The target was a DUF4238 domain-containing protein from Acinetobacter: MAAKKNQHYVPQYYFRYFNDKQKFISLLLVNDKRIINKCSISDQSSLPYFYGDSEVEDKICIIENSNRIALNKFLDEKIIDKQQKKEIIECILFQHSRTAKSRQLMKSTWQTVEAFTDFHDNVGNERDAKKWLQQNDLKSFEVNEKQWHLRQLSMLKNASWQLSDLDYLILNNKSELDFVFSDAPVVYLNPFMVNFKEKGITGTLSKGLIVAYPVSNKLLVLLFERQVYNFDPLIDRLINKNKTLDADVEMVKYFNYLQFLNAESCVYSNQKESLEILKERSGRVITKFTCNIELKNEGKNNAGVLFSGALDQTPNFPPPPFFNYKIAKKFWKSRQKSQQNYKKLNEKRFKRLLSEDGIKQLSKAKSFDEIFSIFNLTI

The starting design was a 68-residue minibinder: MSKETRRVVKNVDALAIALAALSGPVTVEFRVRLNDETGEVEISITITSADGDEETIDTRFKDRRRRR

Predicted starting complex, target first:
């Protein structure tokens, strides 16, 4: 069928949450600020063989169906219990990682892995290291972007713990303006750490992380760190027993602007007015991660290589108007409780990996998939 | 350093980089030392993720002595 060739990184079912289950939607092209009406959703946020062949797409579709069931339940019930929170976090992690934007952002990291592998295969002394550096730079390392993207997605299995410590809020749109979504509909932002944005502040474990995820033109899921962000007491009184707050037009405009800033190419809506408002906005920057390779010589039989990177050209996300918080005066690495749980788990895994048997298996492993199997990541 | 030892180092480092990349792009500092007297291989890798988290992995294992 056409769906197996034409592969979506924002799935068609998600579009139907915003356009009354129709086949068409309007879009804003964010770079040239042109609105195109009545576009077929089957053509949107998709590319031929984006993930790979039909076998790979079938695996993606299994995860998509699980996510669709969880989101449909949320949209029907408009509550989030503990199990639904886990399932919604799984949707968030997968949707954030599966996009064309994510593939592009991660390219230099995968180039670093390929360069590192080549260095290990070809360099045994300082003289060889100097020659290697003269002959290579990071940008010249080719990567199989589709293959690495699939590996990235496979690592999300059992990753919901990364966001499980965040609190949530459901925003119920009571305004005349629809929530919109982009070709990267999950937005990570960090107003708390705004002064340190070049140091990496929007990872899943970041102190002060906020996750904004519109689920329909009427509902948005907000994850946030309760220890950092507080509501004004008057707003707190308006949050009902189901952790739902009615959103006014200014809140909706705020989140729609986040979609505009986070978009790779397109923002979508069934409501032309919501796109016209964004057409008047500016402030977009393409997120970029830059890596370099340096040799560090540390003496006899020691070789050090530094692959250094920086986030430079990230959007300047505006502060949310409904939170009270103090802007951080110092850099914070991560949220403490999630870090402790992560360290405990990895200590156990690394102890097994570096046992005599683990080392024997690692010495024989010829592919990344074999390495992950030894480490128990793909189960 | 033996071929088998180099493969272990490569595979551990690639895994560590990939695990850190769950939260976004990473930077890496890597060191390998072979202790000629004990035959021990020491690996130190420091990974800084996009969320600013820094991990250091220090490992030690015995490279089998060559008898040839």
């Amino acid at each position: 069928m056409a769906a197996k060739k034409n592969q979506h990184y924002v799935p068609q079912y998600y579009f139907r949450y915003f356009n009354d289950k129709q086949k068409f939607i309007s879009l804003l092209l964010v770079n040239d600020k042109r609105i195109i009406n009545k576009c077929s959703i089957s053509d949107q946020s998709s590319l031929p063989y984006f993930y790979g062949d039909s076998e790979v797409e079938d695996k993606i579709c299994i995860i998509e169906n699980s996510n669709r069931i969880a989101l449909n339940k949320f949209l029907d019930e408009k509550i989030i219990d503990k199990q639904q929170k886990k399932e919604i976090i799984e949707c968030i992690l997968f949707q954030h990682s599966r996009t064309a934007k994510s593939r592009q952002l991660m390219k230099s990291t995968w180039q670093t892995v390929e360069a590192f592998t080549d260095f290990h295969d070809n360099v045994g002394n300082e003289r060889d290291a100097k020659k290697w550096l003269q002959q290579n730079d990071l940008k010249s390392f080719e990567v199989n972007e589709k293959q690495w993207h699939l590996r990235q997605l496979s690592m999300l299995k059992n990753a919901s713990w990364q966001l499980s410590d965040l609190d949530y809020l459901i925003l119920n749109n009571k305004s005349e303006l629809d929530f919109v979504f982009s070709d990267a509909p999950v937005v990570y932002l960090n107003p708390f750490m705004v002064n340190f944005k070049e140091k990496g502040i929007t990872g899943t474990l970041s102190k002060g992380l906020i996750v904004a995820y519109p689920v329909s033109n009427k509902l948005l899921v907000l994850l946030f760190e309760r220890q950092v962000y507080n509501f004004d007491p008057l707003i707190d009184r308006l949050i009902n027993k189901n952790k739902t707050l009615d959103a006014d037009v200014e809140m909706v405009k705020y989140f729609n602007y986040l979609q505009f800033l986070n978009a790779e190419s397109c923002v979508y809506s069934n409501q032309k007015e919501s796109l016209e408002i964004l057409k008047e906005r500016s402030g977009r920057v393409i997120t970029k991660f830059t890596c370099n390779i340096e040799l560090k010589n540390e003496g006899k039989n020691n070789a050090g290589v530094l692959f250094s990177g920086a986030l430079d050209q990230t959007p300047n996300f505006p502060p949310p108007p409904f939170f009270n918080y103090k802007i951080a005066k110092k850099f914070w690495k991560s949220r403490q409780k999630s870090q402790q749980n992560y360290k405990k788990l990895n200590e156990k895994r690394f102890k097994r990996l570096l046992s005599e048997d683990g080392i024997k298996q690692l010495s024989k492993a010829k592919s990344f998939d074999e390495i992950f199997s030894i480490f128990n990541l793909t189960i | 350093m033996s071929k088998e030892t180099r493969r272990v180092v490569k595979n551990v480092d690639a895994l560590a980089i990939a695990l850190a990349a769950l939260s976004g792009p990473v930077t890496v500092e890597f060191r390998v030392r072979l202790n000629d007297e004990t035959g021990e291989v020491e690996i130190s890798i420091t990974i800084t993720s996009a969320d600013g988290d820094e991990e250091t992995i220090d490992t030690r294992f015995k490279d089998r002595r060559r008898r040839r």

The site had two main parts. The binder's helix lay against a largely hydrophobic surface that included target F116, F368, I371 and F372, while its first strand paired with the target strand running through A303, V305 and F307. All structures and binding changes here were computed by a prediction model, and none was measured.

## Mutant 1: D36N

Binder D36 sat in a loop and hydrogen-bonded to target N301. Against the parent, meaning the best design so far, D36N likely lost on binding. The mutant could not be placed reliably on the target, so the contacts gave no explanation.

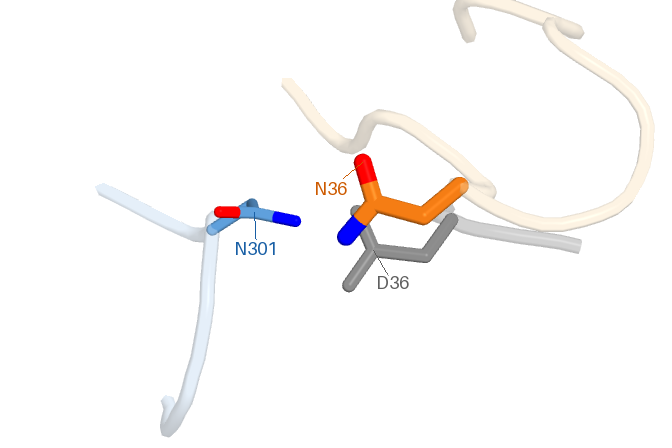
D36N beside target N301, with the old side chain in gray, the new one in orange and the target in blue. Only one of the repeated predictions is pictured each time, with dashes for its possible hydrogen bonds; the discussion ignores those that don't recur across predictions.

## Mutant 2: F30V

F30, on the binder's first strand, rested against target F116 and H120 and made a backbone hydrogen bond with V305. Placed in the parent, F30V left predicted binding about where it was, and was not kept. The valine only grazed target G304 and V305, suggesting that the aromatic ring was dispensable in this design.

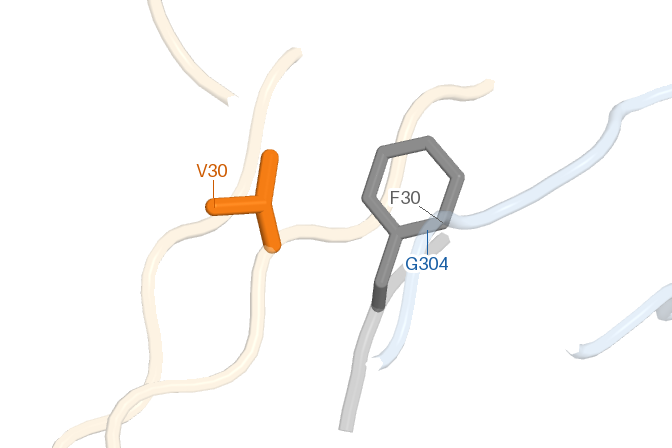
F30V near target G304, with the old binder overlaid on the new pose.

## Mutant 3: A14I

A14, in the binder's helix, touched target F368. Compared with the parent, A14I produced much tighter predicted binding. Isoleucine reached target F116 and F372 as well as F368, probably filling hydrophobic space that a methyl group had left empty. This mutant became the parent.

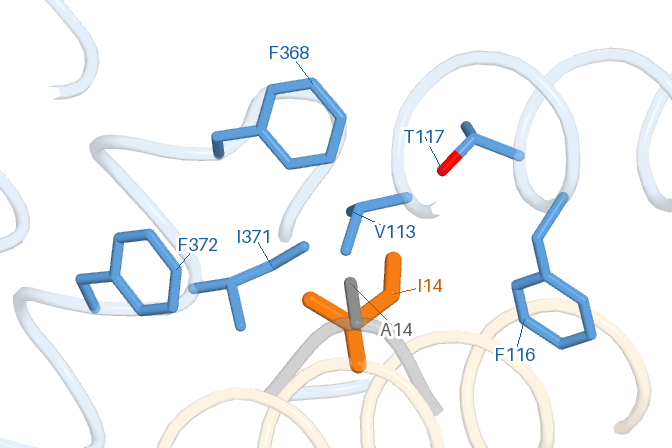
A14I among target V113, F116, T117, F368, I371 and F372.

## Mutant 4: R31K and L34H

On the binder's first strand, R31 brushed target G304 and L34 lay against E126. With R31K and L34H together, modelled binding deteriorated. K31 made little contact, and H34 formed a backbone hydrogen bond with target N301. The binder also shifted, and its helix lost contacts with target W110, V113 and F116, which may explain the decline.

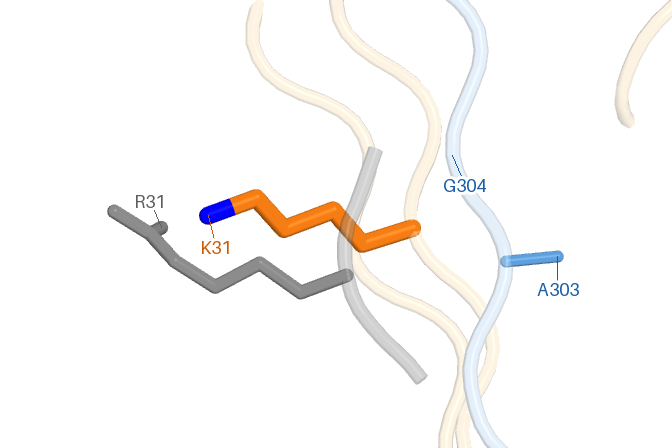
R31K near target A303 and G304, with the old binder overlaid on the new pose.

## Mutant 5: T27Q and F30L

In the same strand, binder T27 touched target S308 and hydrogen-bonded to the G309 backbone, while F30 now met target F116 and F119. With T27Q and F30L, predicted recognition was far poorer than in the parent. Q27 stayed against S308 but lost the hydrogen bond, and L30, in a shifted pose, bonded to the target V305 backbone without replacing the aromatic packing. Either loss could have mattered.

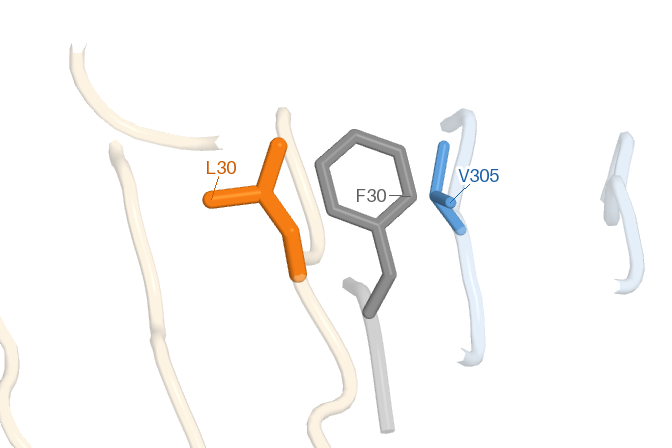
F30L beside target V305, with the old binder overlaid on the new pose.

## Mutant 6: F30A and D51R

Binder F30 leaned on target F116 and F119, and D51, in a binder loop, nestled against target G203, L205 and S206. The prediction flagged F30A with D51R as probably much looser than the parent. A30 offered only a backbone bond to target V305, and R51 moved to M193. Losing the ring and putting a long cation in place of a short acid were both plausible costs.

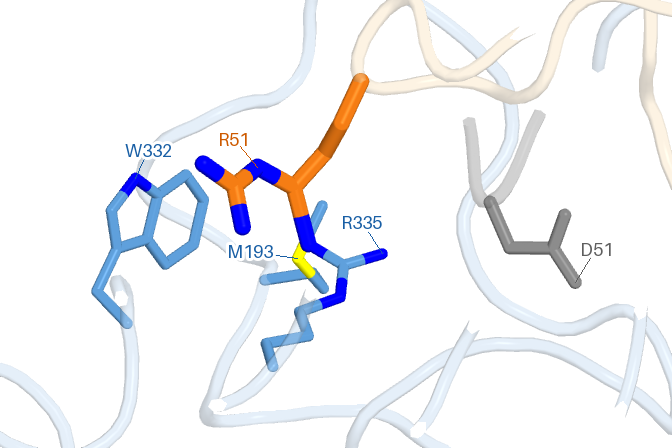
D51R with target M193, W332 and R335, the old binder overlaid on the new pose.

## Mutant 7: F30V and V32S

Binder F30 and V32 both touched target F119, with F30 also reaching F116 and V32 pairing with the A303 backbone. Against the parent, F30V with V32S was predicted to lose heavily. The pose shifted, and both new residues made backbone bonds to the target strand without packing on either phenylalanine. Strand pairing alone was apparently not enough.

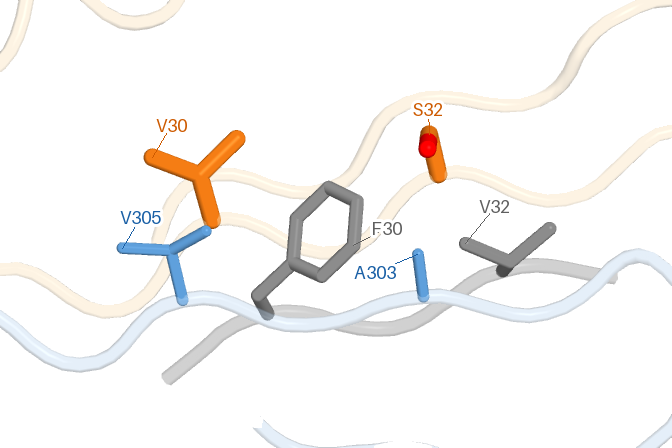
V32S and F30V beside target A303 and V305, with the old binder overlaid on the new pose.

## Mutant 8: V32T and L34M

Along the binder's first strand, V32 contacted target F119, and L34 contacted E126. Placed in the parent, V32T and L34M shifted predicted binding very unfavorably. T32 and M34 made backbone bonds with target A303 and N301, but both packing contacts disappeared. Threonine is about valine's size, so its hydroxyl may have suited the aromatic patch poorly, though L34M could also have been responsible.

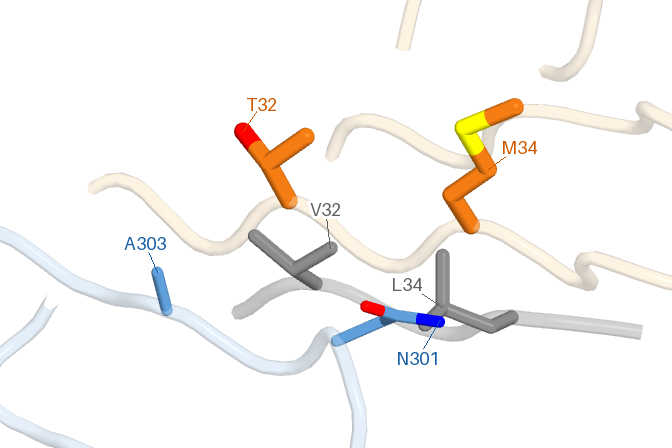
V32T and L34M beside target N301 and A303, with the old binder overlaid on the new pose.

## Mutant 9: F30M

Here binder F30, the partner of target F116 and F119, was changed alone. Compared with the parent, F30M produced much looser predicted binding. No reliable pose emerged to explain why, but hydrophobicity alone seemed insufficient at this position.

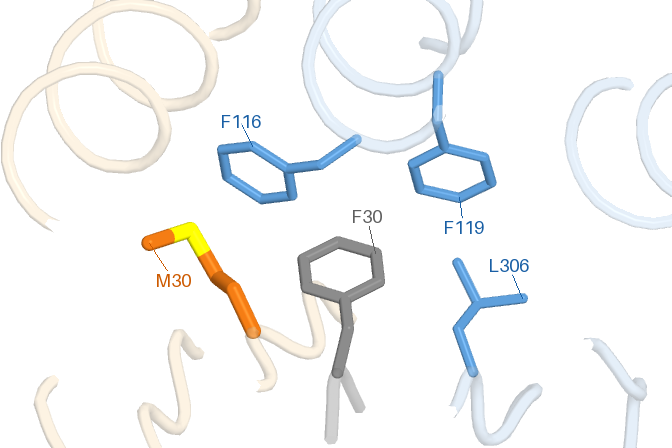
F30M overlaid on the earlier design's pose, with target F116, F119 and L306.

## Mutant 10: A18Q and L22Q

In the binder's helix, A18 and L22 both touched target M155, and A18 also met F372. With A18Q and L22Q, modelled binding deteriorated sharply. The binder's placement was too uncertain to read contacts from, although two polar amides would plausibly fit badly against this nonpolar surface.

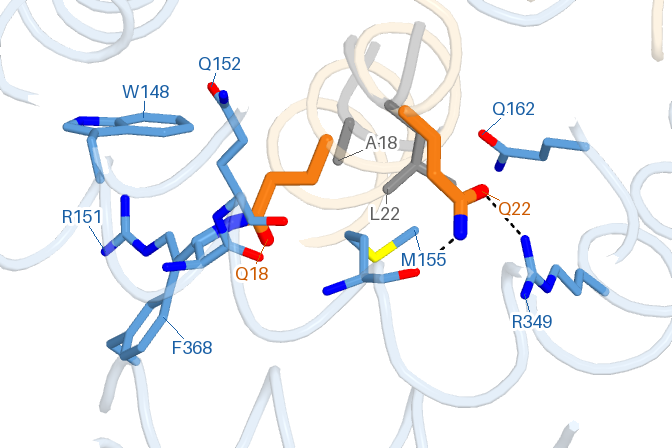
A18Q and L22Q with target residues including W148, M155, R349 and F368.

## Mutant 11: V26P and F30V

V26, in the loop after the binder's helix, touched target T109 and hydrogen-bonded to it through its own backbone, while F30 sat against target F116 and F119. With V26P and F30V, predicted recognition improved over the parent. P26 packed against target M106 and T109, and V30 against F116 and F307.

The strand pairing slid by two residues, so that binder V30 bonded with target F307 and V32 with V305. In the helix, binder L19 gained contacts with target Y342 and N346. Proline may have stiffened the loop in a shape that suited this register, but neither mutation was tried alone in this parent. Both were carried forward alongside A14I.

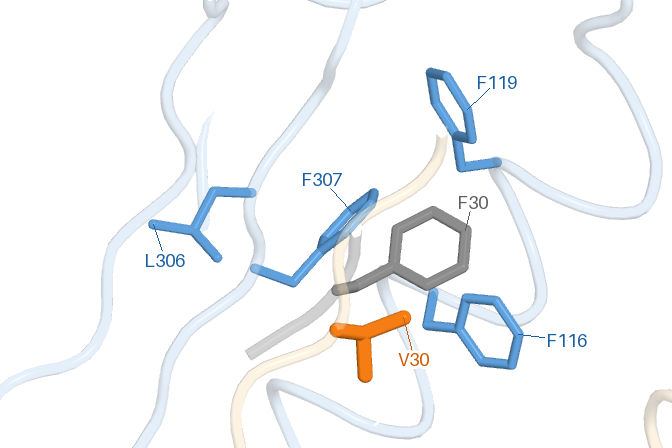
F30V among target F116, F119, L306 and F307.

## Mutant 12: V28A and I47F

Binder V28 now paired with the backbone of target G309, while I47, on the binder's second strand, had no lasting target contact. V28A with I47F was flagged as probably looser than the parent in the prediction. F47 reached target F350, but A28 slipped back to F307, and binder L19 lost Y342 and N346. The added aromatic contact apparently did not offset the rearrangement.

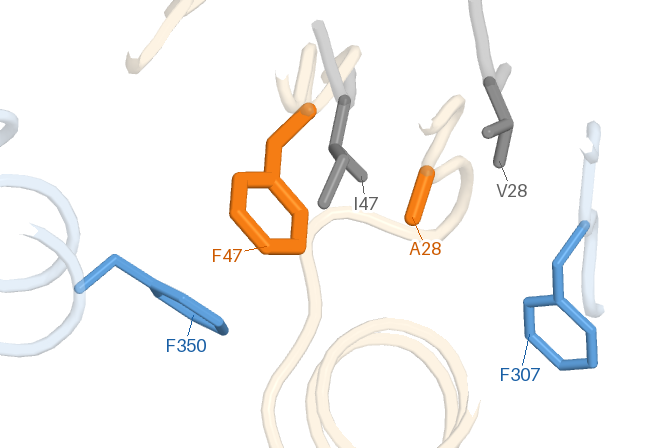
V28A and I47F with target F307 and F350, the old binder overlaid on the new pose.

## Mutant 13: V28A

This mutant isolated V28A, at the binder position paired with target G309. Against the parent, it was predicted to lose by a wide margin. Again A28 paired with target F307, and binder L19 lost Y342 and N346, along with F375. Valine's branched side chain favors strand geometry and may have held the register. The milder loss in the double mutant suggested that I47F had partly compensated.

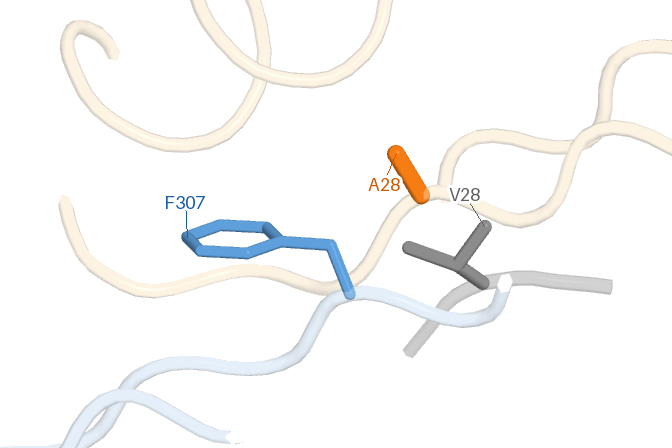
V28A beside target F307, with the old binder overlaid on the new pose.

## Mutant 14: T59L

T59, on the binder's third strand, made no consistent contact with the target. Placed in the parent, T59L shifted predicted binding unfavorably. Leucine found no steady partner either. Elsewhere, binder L19 lost target N346 and binder D36 lost target E126, but the local contacts did not explain the result.

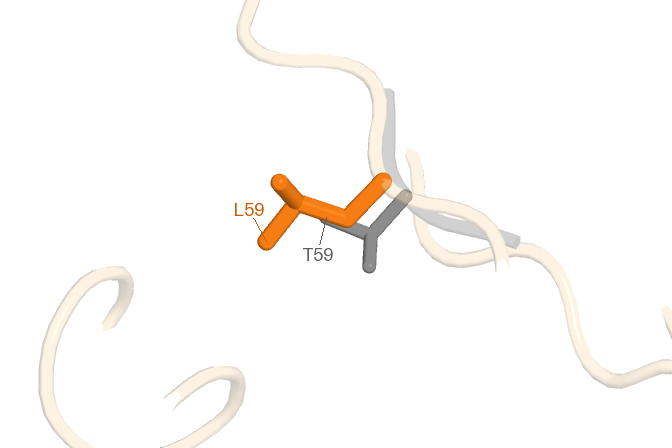
T59L, with no target residue close enough to draw.

## Mutant 15: V32A

V32, on the binder's first strand, lay against target F116 and F119 and paired with V305. Compared with the parent, V32A produced roughly equivalent predicted binding, and was not kept. Alanine retained F119 and the backbone bond, while binder K10 and D13 picked up F116. A smaller nonpolar side chain seemed adequate in this register.

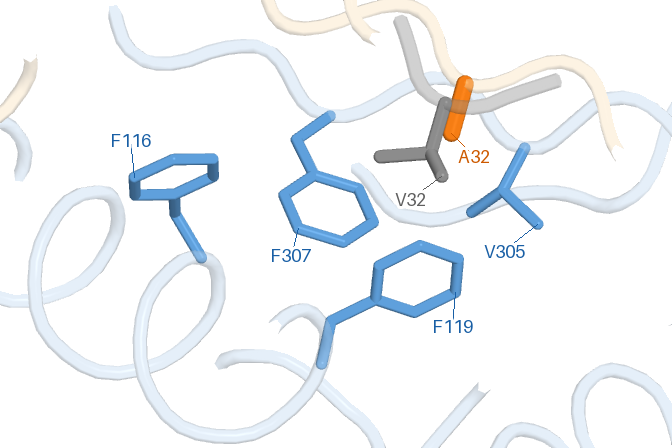
V32A among target F116, F119, V305 and F307.

## Mutant 16: D13Q and A21V

In the binder's helix, D13 skimmed target F116 and A21 rested on W110. With D13Q and A21V, modelled binding deteriorated greatly. Q13 packed against target F116 and V305, and V21 against M106, T109 and F307. The pose moved, and binder I14 and I17 both lost target V113. Extra bulk at either position may have displaced the helix.

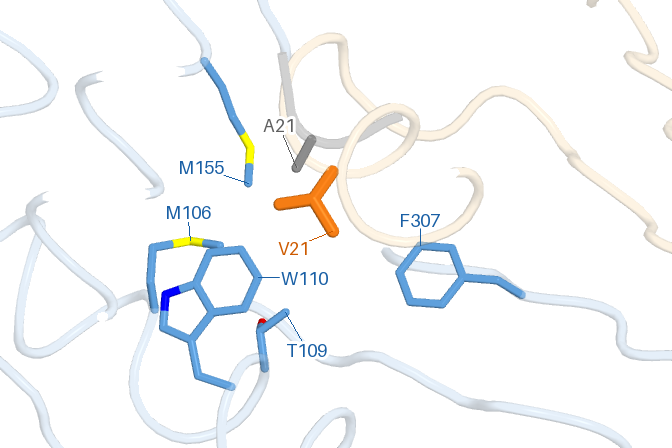
A21V among target M106, T109, W110, M155 and F307.

## What the target wanted

The best design was mutant 11, carrying A14I, V26P and F30V. Its interface was confidently modelled, and it was predicted to bind far better than the start.

Its sequence was: MSKETRRVVKNVDILAIALAALSGPPTVEVRVRLNDETGEVEISITITSADGDEETIDTRFKDRRRRR

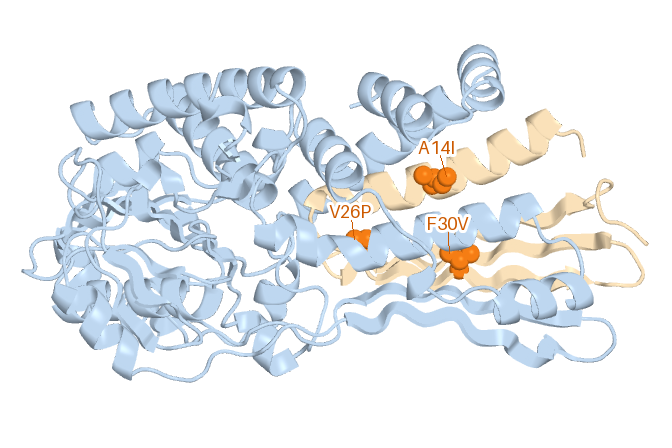
The final complex, with the target in pale blue, the binder in pale orange and the mutated side chains as orange spheres.

On the binder's helix, the predictions favored a closely fitted nonpolar face. Isoleucine at 14 gave the clearest gain and ended up against target V113, F368 and I371. Binder L15, I17, L19 and L22 extended that face, with small alanines at 18 and 21. Paired mutations that added polarity at 18 and 22, or bulk at 13 and 21, fared badly.

Along the first strand and its preceding loop, they favored P26 together with V30, valine at 28, and valine or alanine at 32, with backbone pairing to target G309, F307 and V305. They disfavored alanine at 28 and, in the earlier register, methionine at 30 and the pairs that put a hydroxyl at 32.

Elsewhere, they favored keeping binder D36 and T59 and, less certainly, D51, which hydrogen-bonded to the target loop from T204 to S206. New contacts were a poor guide on their own, since several mutants gained them while disturbing the helix packing or strand register, and were predicted to bind worse.